Reading a nanobody's interface with a SnoaL-like protein

The target is a SnoaL-like domain-containing protein from Arcobacter, and the sequence used may be just one domain of it.

Target sequence: MNFKQHAQNYALFFENLNRDLDINDYRIIFSEDIYFEDPFQKINDLSSLIKIFNHMYETLEEPSFNVTEIITKENISYLRWIFKYKTSKISKEYELFMGVSRVEFSSKGKVVSHIDYWDSGVNIYEKVPVLKYIIKYIKNKLKA

The site is largely helical, spanning target residues Q5 to N16 and D25 to I29. It also takes in the N-terminus, the loop around D20 to D22, and the stretch from S107 to K110.

The binder is a nanobody, numbered sequentially along its chain rather than by an antibody scheme.

Starting sequence: EVQLVESGGGLVQAGGSLRLSCVASGINFSSLGVAWYRQPPGNERDWVATIMGKLTMYADSVKGRFTVSRDNAKNTLYLQMNSLEPEDTATYYCWDVSHEIWGQGTLVTVSS

Structure prediction before any mutation:
């Protein structure tokens, strides 16, 4: 099994996610019992994963990923990506942040685990008016 | 025996069109990802296009000029290449990510 090629194929899928995909499109790539984790949730089924992606399109304008680096060892890959979305429907400006995903493939080449690592404090919580001051206060207390 | 056989290559003038075909035998093309790659003379293989279910994806250099498609009944992958440029000169390969096999390739030469 050439897992480097599977990781590149998955990166293309990830970069080309869109709101028109249905469950059969996702079944091509993911196992039914996919483990998915991000800063907000842990889930272990494909239906829940699809809800996460659909929620992203419902709440953000023009969200997209650009995979910038892939490192593969056996069936494990680390994908570094940049995520962007528009700040409003009428804005021409984008918000950008970086993350890393640890992705595990089955012997059949399907994704069985996808774990996101990215900073939700800076990229999400600090953009909420009152909450940003609380987060910045805590960061200043922890900063060397 | 599992094989992928590319065809449809040849010599074409710049601005011309070609349609490449890739027929799989011994296996069916997977749903996970089926792709076209190309290897320019003296260079490494570059990704050209991928089809996964209804999703089609293209390298920036070929967007708008190339179209990938598949016919599952014929177990065939297609690449329609329009507005060909001399930089498109390469041996074109099809690839099935699940089976890790390459065909022999078909040579496309675009003259200026």
């Amino acid at each position: 099994m050439n897992f480097k090629q599977h990781a590149q194929n998955y990166a293309l899928f990830f970069e080309n996610l869109n709101r028109d995909l249905d469950i059969n499109d996702y079944r091509i790539i993911f196992s039914e019992d996919i483990y998915f984790e991000d800063p907000f949730q842990k889930i272990n089924d494909l239906s829940s994963l699809i809800k996460i992606f659909n929620h992203m399109y419902e709440t953000l304008e023009e969200p997209s990923f650009n995979v910038t680096e892939i490192i593969t060892k056996e069936n494990i890959s680390y994908l570094r990506w940049i995520f962007k979305y528009k700040t409003s429907k009428i804005s021409k400006e984008y918000e950008l942040f970086m993350g890393v995903s640890r992705v595990e493939f089955s012997s059949k080449g399907k994704v069985v685990s996808h774990i996101d690592y990215w900073d939700s404090g800076v990229n999400i919580y600090e953009k909420v008016p009152v909450l940003k001051y609380i987060i910045k206060y805590i960061k200043n207390k922890l900063k060397a | 025996e599992v094989q992928l056989v590319e065809s449809g290559g040849g010599l074409v003038q710049a601005g011309g069109s070609l349609r490449l075909s890739c027929v799989a035998s011994g296996i069916n093309f997977s749903s996970l990802g089926v792709a076209w790659y190309r290897q320019p003379p003296g260079n490494e293989r570059d990704w050209v296009a991928t089809i996964m279910g209804k999703l089609t994806m293209y390298a920036d250099s070929v967007k708008g000029r190339f179209t990938v498609s598949r016919d599952n009944a014929k177990n065939t992958l297609y690449l329609q290449m329009n507005s060909l440029e001399p930089e498109d000169t390469a041996t074109y390969y099809c690839w099935d990510v699940s089976h890790e096999i390459w065909g022999q390739g078909t040579l496309v030469t675009v003259s200026s």

At the start, the binder's CDR1 lies near target I28, CDR2 covers the area from L12 to D25, and CDR3 meets the N-terminal end. Every structure and binding effect here is computed, so however believable, none is a measurement.

Problem: Is binding lost with S98Q?

Solution: No, it is predicted to be preserved. Serine and glutamine at this CDR3 position both only graze target H6. Binder E100 gains a hydrogen bond to H6, but with no evident benefit, and the starting design remains the best design so far.

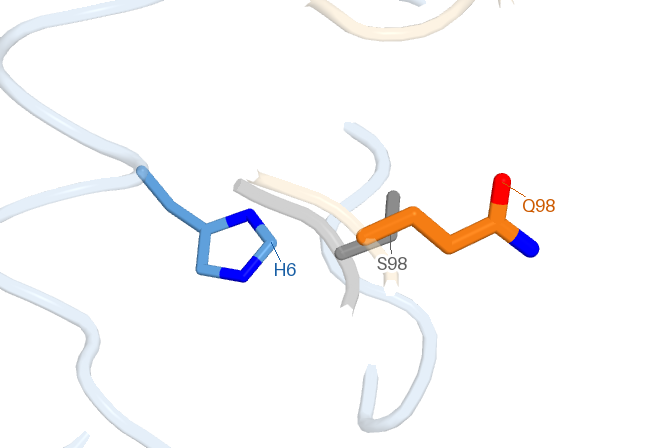
Binder substitution S98Q beside target H6, with the old side chain gray, the new one orange and target residues blue. Each close-up shows one of several predicted models, with close polar atoms joined by dashes; the text follows the consensus of the predictions, so the two can differ.

Problem: Is this binder improved by M57W?

Solution: It appears not; predicted binding worsens greatly. Binder M57, in CDR2, rests against target L12 and N16, whereas the tryptophan variant cannot be placed reliably on the target. A rigid double ring may be too bulky for space that a flexible methionine fits. M57 stays.

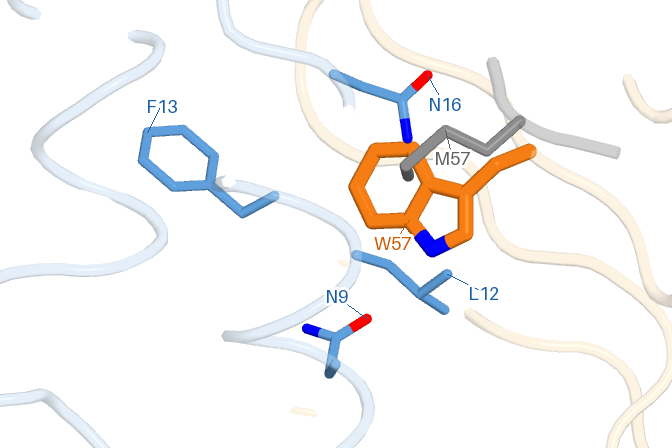
M57W with target N9, L12, F13 and N16.

Problem: Does the variant with L32I, L55I and V97N bind more tightly than the best design so far?

Solution: No, about as tightly, by prediction. In CDR1, I32 loses leucine's backbone hydrogen bond to target N9 and only brushes I28. In CDR2, I55 keeps target F13 and N16 and adds L21. In CDR3, N97 trades valine's packing against target Q5, H6 and N9 for hydrogen bonds to the last two. Gains and losses may cancel, and none of these substitutions is kept.

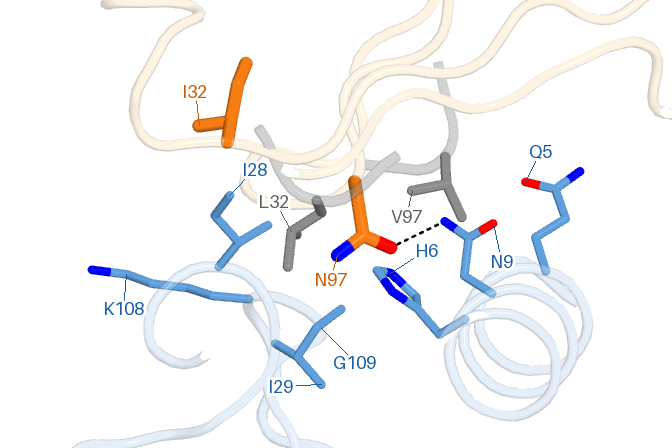
V97N and L32I with target Q5, H6, N9, I28, I29, K108 and G109.

Problem: Does S31E render the binder less effective?

Solution: No, it is predicted to be more effective. Binder S31, in CDR1, sits against target I28, while glutamate makes only slight contact there and shows no new bond. The contacts do not explain the gain. E31 is carried forward.

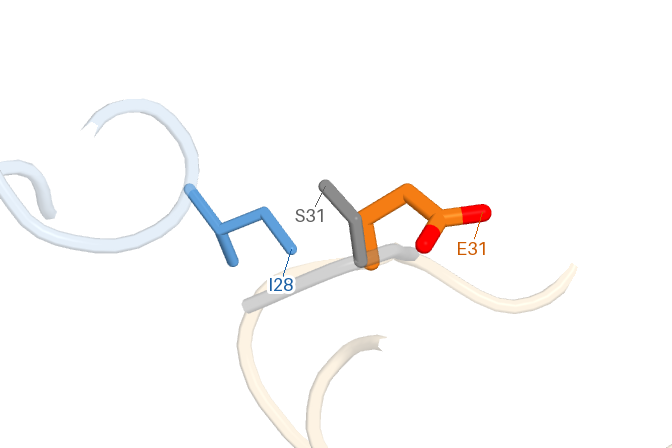
S31E beside target I28.

Problem: The variant with V97F and E100Q binds about as well as the best design so far. True or false?

Solution: False; the variant is predicted to bind better. Binder F97 keeps valine's contacts with target Q5, H6 and N9, including the backbone hydrogen bond to H6, and its ring plausibly covers more of that helix. Also in CDR3, the now neutral residue 100 moves from target M1 and N2 to F3 and H6, and hydrogen-bonds to the S107 backbone. Elsewhere, binder T50 gains a hydrogen bond to target N9. Either substitution could be responsible, and both are kept.

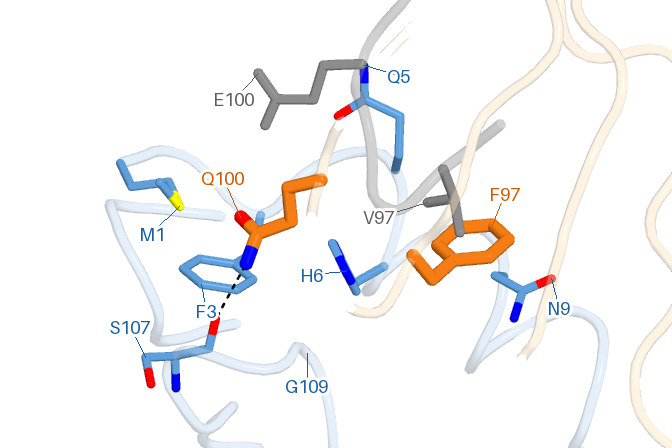
V97F and E100Q with target M1, F3, Q5, H6, N9, S107 and G109.

Problem: Is binding lost with T50Y, K54M and Q100Y?

Solution: Yes, predicted binding declines steeply, and no dependable bound structure emerges. In CDR2, binder T50 offers a hydrogen bond to target N9, and K54 forms salt bridges with target D22 and D25. Methionine cannot replace that charge, and tyrosines may crowd positions 50 and 100. The causes cannot be separated, and the design is dropped.

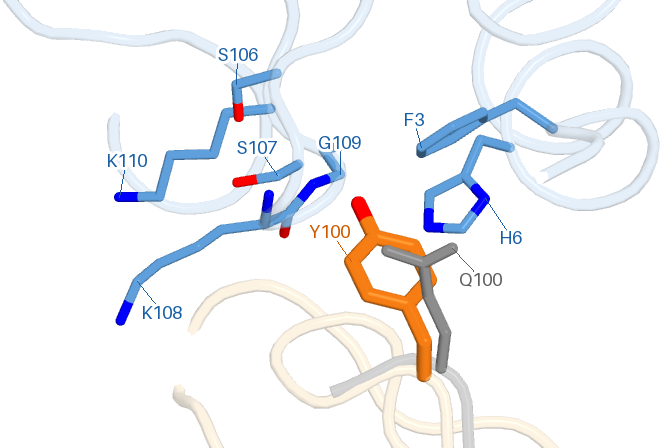
Q100Y, with the variant laid onto the earlier design's pose, beside target F3, H6 and S106 to K110.

Problem: Is this binder improved by L32V, L55F and F97Y?

Solution: It appears not; predicted binding is far worse, with the binder's placement uncertain. Binder L32 has only marginal contact with target I28 to lose. L55, however, leans on target F13, and F97 lies along Q5, H6 and N9. A ring at 55 or an added hydroxyl at 97 might disturb those fits, though neither is tested alone. All three are discarded.

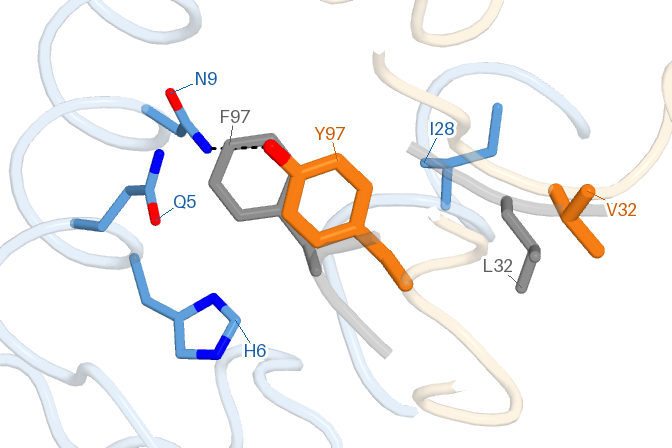
F97Y and L32V with target Q5, H6, N9 and I28.

Problem: Does the variant with L32I, G33L and S98M bind more tightly than the best design so far?

Solution: No, less tightly, according to the prediction. Binder I32 loses steady contact, but L33, its CDR1 neighbour, now presses against target I28, and M98 reaches target K108 and K110. Meanwhile, the hydrogen bonds from binder T50 to target N9 and from binder Q100 to the target S107 backbone disappear, amid other shifts. Added packing is evidently no guarantee of a gain, and nothing is kept.

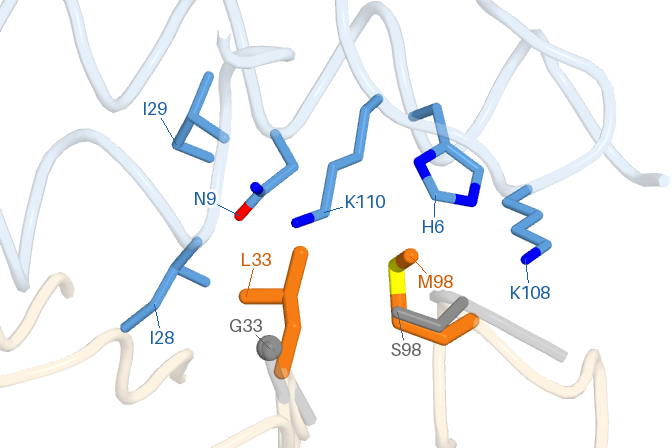
S98M and G33L with target H6, N9, I28, I29, K108 and K110.

Problem: Do K54R, L55P and F97Y render the binder less effective?

Solution: Yes, far less effective in the prediction, which settles on no trustworthy complex. Arginine keeps the positive charge facing target D22 and D25, but has a broader tip than lysine. Proline restricts the CDR2 backbone where leucine meets target F13, and tyrosine again adds a hydroxyl near the Q5 to N9 helix. Any of these could be harmful, and the design is set aside.

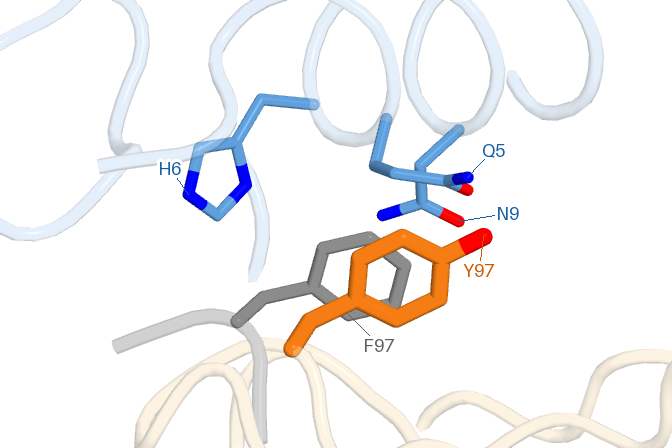
F97Y with target Q5, H6 and N9.

Problem: The K54Y variant and the best design so far bind about equally. True or false?

Solution: False; the variant is predicted to bind far worse. Binder K54 bridges to target D22 and D25 and hydrogen-bonds to the D20 backbone. With tyrosine, no convincing binding mode remains. Since this substitution comes alone, it suggests that the acidic patch favors lysine's slender, positively charged side chain over a neutral ring. K54 stays.

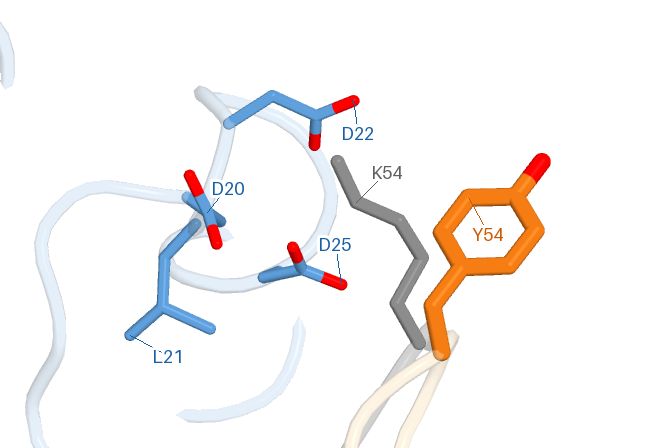
K54Y with target D20, L21, D22 and D25.

Problem: Is binding lost with M52V and L55S?

Solution: Yes, predicted binding falls sharply, and the complex cannot be modelled with confidence. In CDR2, binder M52 reaches target I28 and I29, and L55 touches F13. Valine is shorter than methionine and serine is small and polar, so together they probably leave this hydrophobic surface poorly covered. Neither is kept.

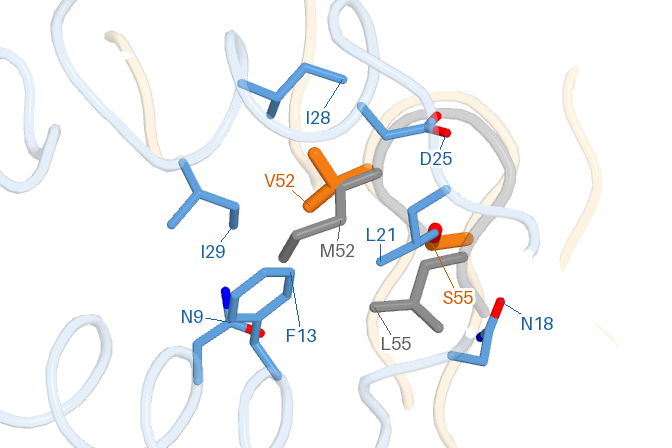
M52V and L55S, with the variant laid onto the earlier design's pose, beside target N9, F13, N18, L21, D25, I28 and I29.

Problem: Is this binder improved by L32S, G33L and L55W?

Solution: It appears not; predicted binding worsens greatly. Binder S32 still skims target I28, L33 meets target N9, and W55 lies against target L21 instead of F13. Binder K54 loses its salt bridge to target D22, along with its packing and backbone hydrogen bond at D25. The tryptophan may displace its lysine neighbour, although the CDR1 changes could contribute. The design is dropped.

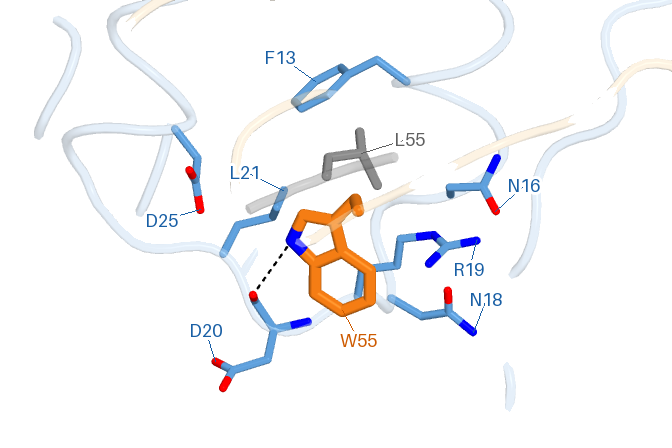
L55W with target F13, N16, N18, R19, D20, L21 and D25.

Problem: Does the variant with G33P, M57V and S98E bind more tightly than the best design so far?

Solution: Yes, it is predicted to bind more tightly. Binder P33 nestles against target I28, which glycine hardly reaches, and may also stiffen CDR1. V57 keeps target N16 but gives up L12, which binder M52 picks up. E98 settles against target K108, a favorable pairing of charges, though no salt bridge appears. The hydrogen bonds from binder T50 and Q100 vanish here too, so they seem dispensable. All three substitutions are carried forward and share the credit.

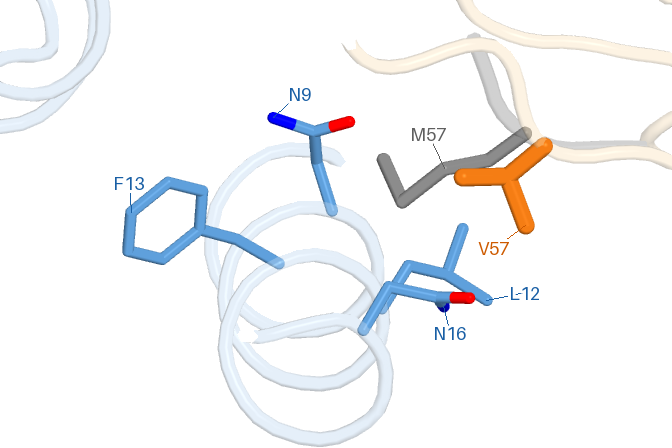
M57V with target N9, L12, F13 and N16.

Problem: Do L32P, M52I and K54D render the binder less effective?

Solution: Yes, it is predicted to be much less effective, with no secure placement. Aspartate at binder position 54 would face target D22 and D25, turning attraction into repulsion. That is a likely cause, but branched isoleucine may also fit target L12, F13 and I29 less well than methionine, and a second consecutive proline may distort CDR1. None is kept.

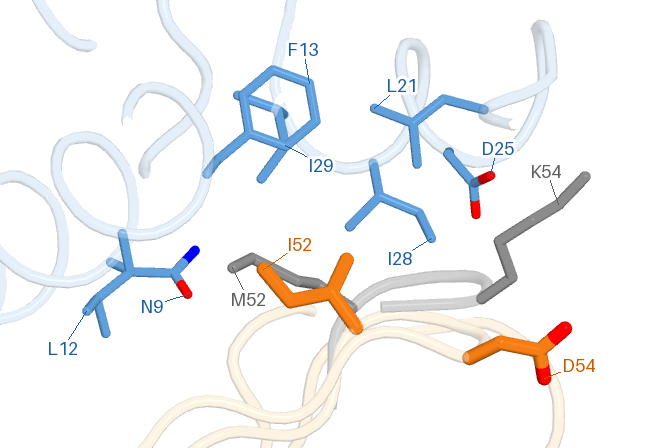
M52I and K54D with target N9, L12, F13, L21, D25, I28 and I29.

Problem: The P33T variant and the best design so far bind about equally. True or false?

Solution: False; the variant is expected to bind worse. Proline sits snugly against target I28, whereas threonine makes only glancing contact with N9, I28 and I29. This lone substitution supports a role for proline, perhaps through loop shape as well as packing, since leucine also reaches I28 in an earlier design without a gain. P33 stays.

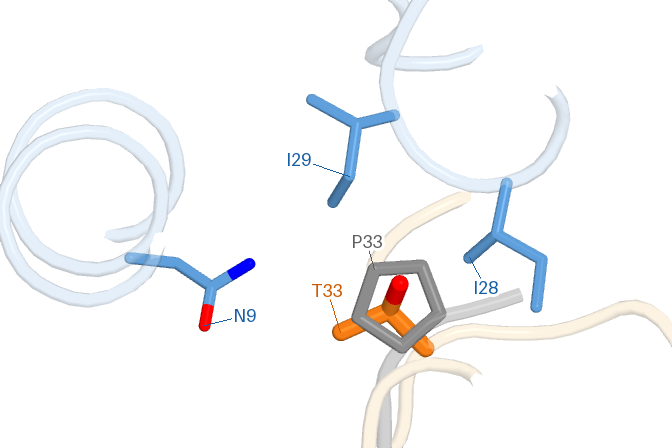
P33T with target N9, I28 and I29.

Problem: Is binding lost with L32I, L55I and T56K?

Solution: No, the prediction is a gain. Binder I32 stays at the edge of target I28, and I55 covers target F13, N16 and L21 just as leucine does. Neither threonine nor lysine at CDR2 position 56 holds a lasting contact. Elsewhere, binder E31 gains a backbone hydrogen bond with target K110 and V57 reaches target L12, while binder K54 loses its bond to the target D20 backbone. The gain may be indirect and cannot be assigned to one substitution. All three are kept.

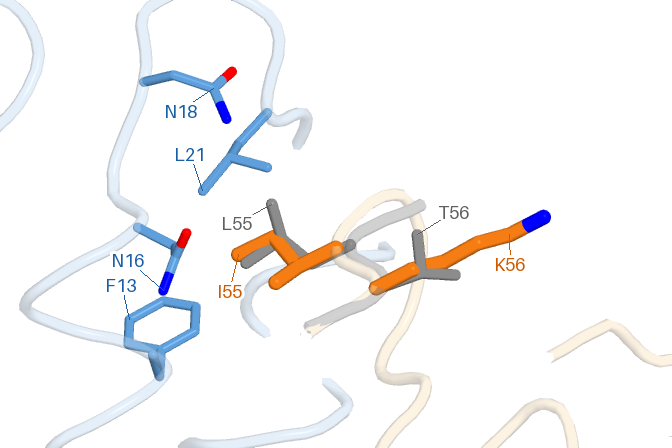
L55I and T56K with target F13, N16, N18 and L21.

This design is the best overall. It carries S31E, L32I, G33P, L55I, T56K, M57V, V97F, S98E and E100Q, has a confidently modelled interface, and is predicted to bind far better than the starting design.

Final sequence: EVQLVESGGGLVQAGGSLRLSCVASGINFSEIPVAWYRQPPGNERDWVATIMGKIKVYADSVKGRFTVSRDNAKNTLYLQMNSLEPEDTATYYCWDFEHQIWGQGTLVTVSS

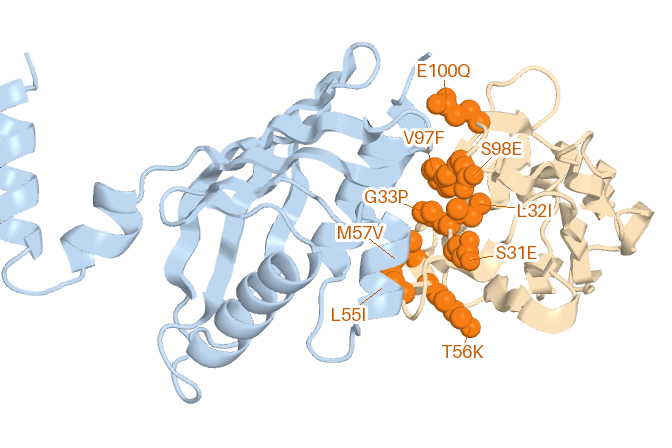
The whole final complex, with the target pale blue, the binder pale orange and side chains that differ from the start as orange spheres.

The predictions favor a binder whose CDR2 pairs a lysine at 54, facing target D22 and D25, with moderately sized hydrophobic side chains. Methionine at 52, leucine or isoleucine at 55, and valine or methionine at 57 cover the target's L12, F13, N16 and L21, helped by framework W47. In CDR1, they favor proline at 33 against target I28 and glutamate at 31. In CDR3, W95 and F97 lie along the target's Q5 to N9 helix, with E98 beside target K108 and Q100 near M1 and H6, though the choices at 97, 98 and 100 improve predicted binding only in combinations.

The clearest things to avoid are tyrosine at binder position 54, tryptophan at 57 and threonine at 33, each predicted to hurt on its own. Other replacements of K54, even arginine, also call for caution, as do branched residues at 52, tyrosine at 97, and aromatic residues, proline or serine at 55. These appear only in designs predicted to bind far worse, but always alongside other changes.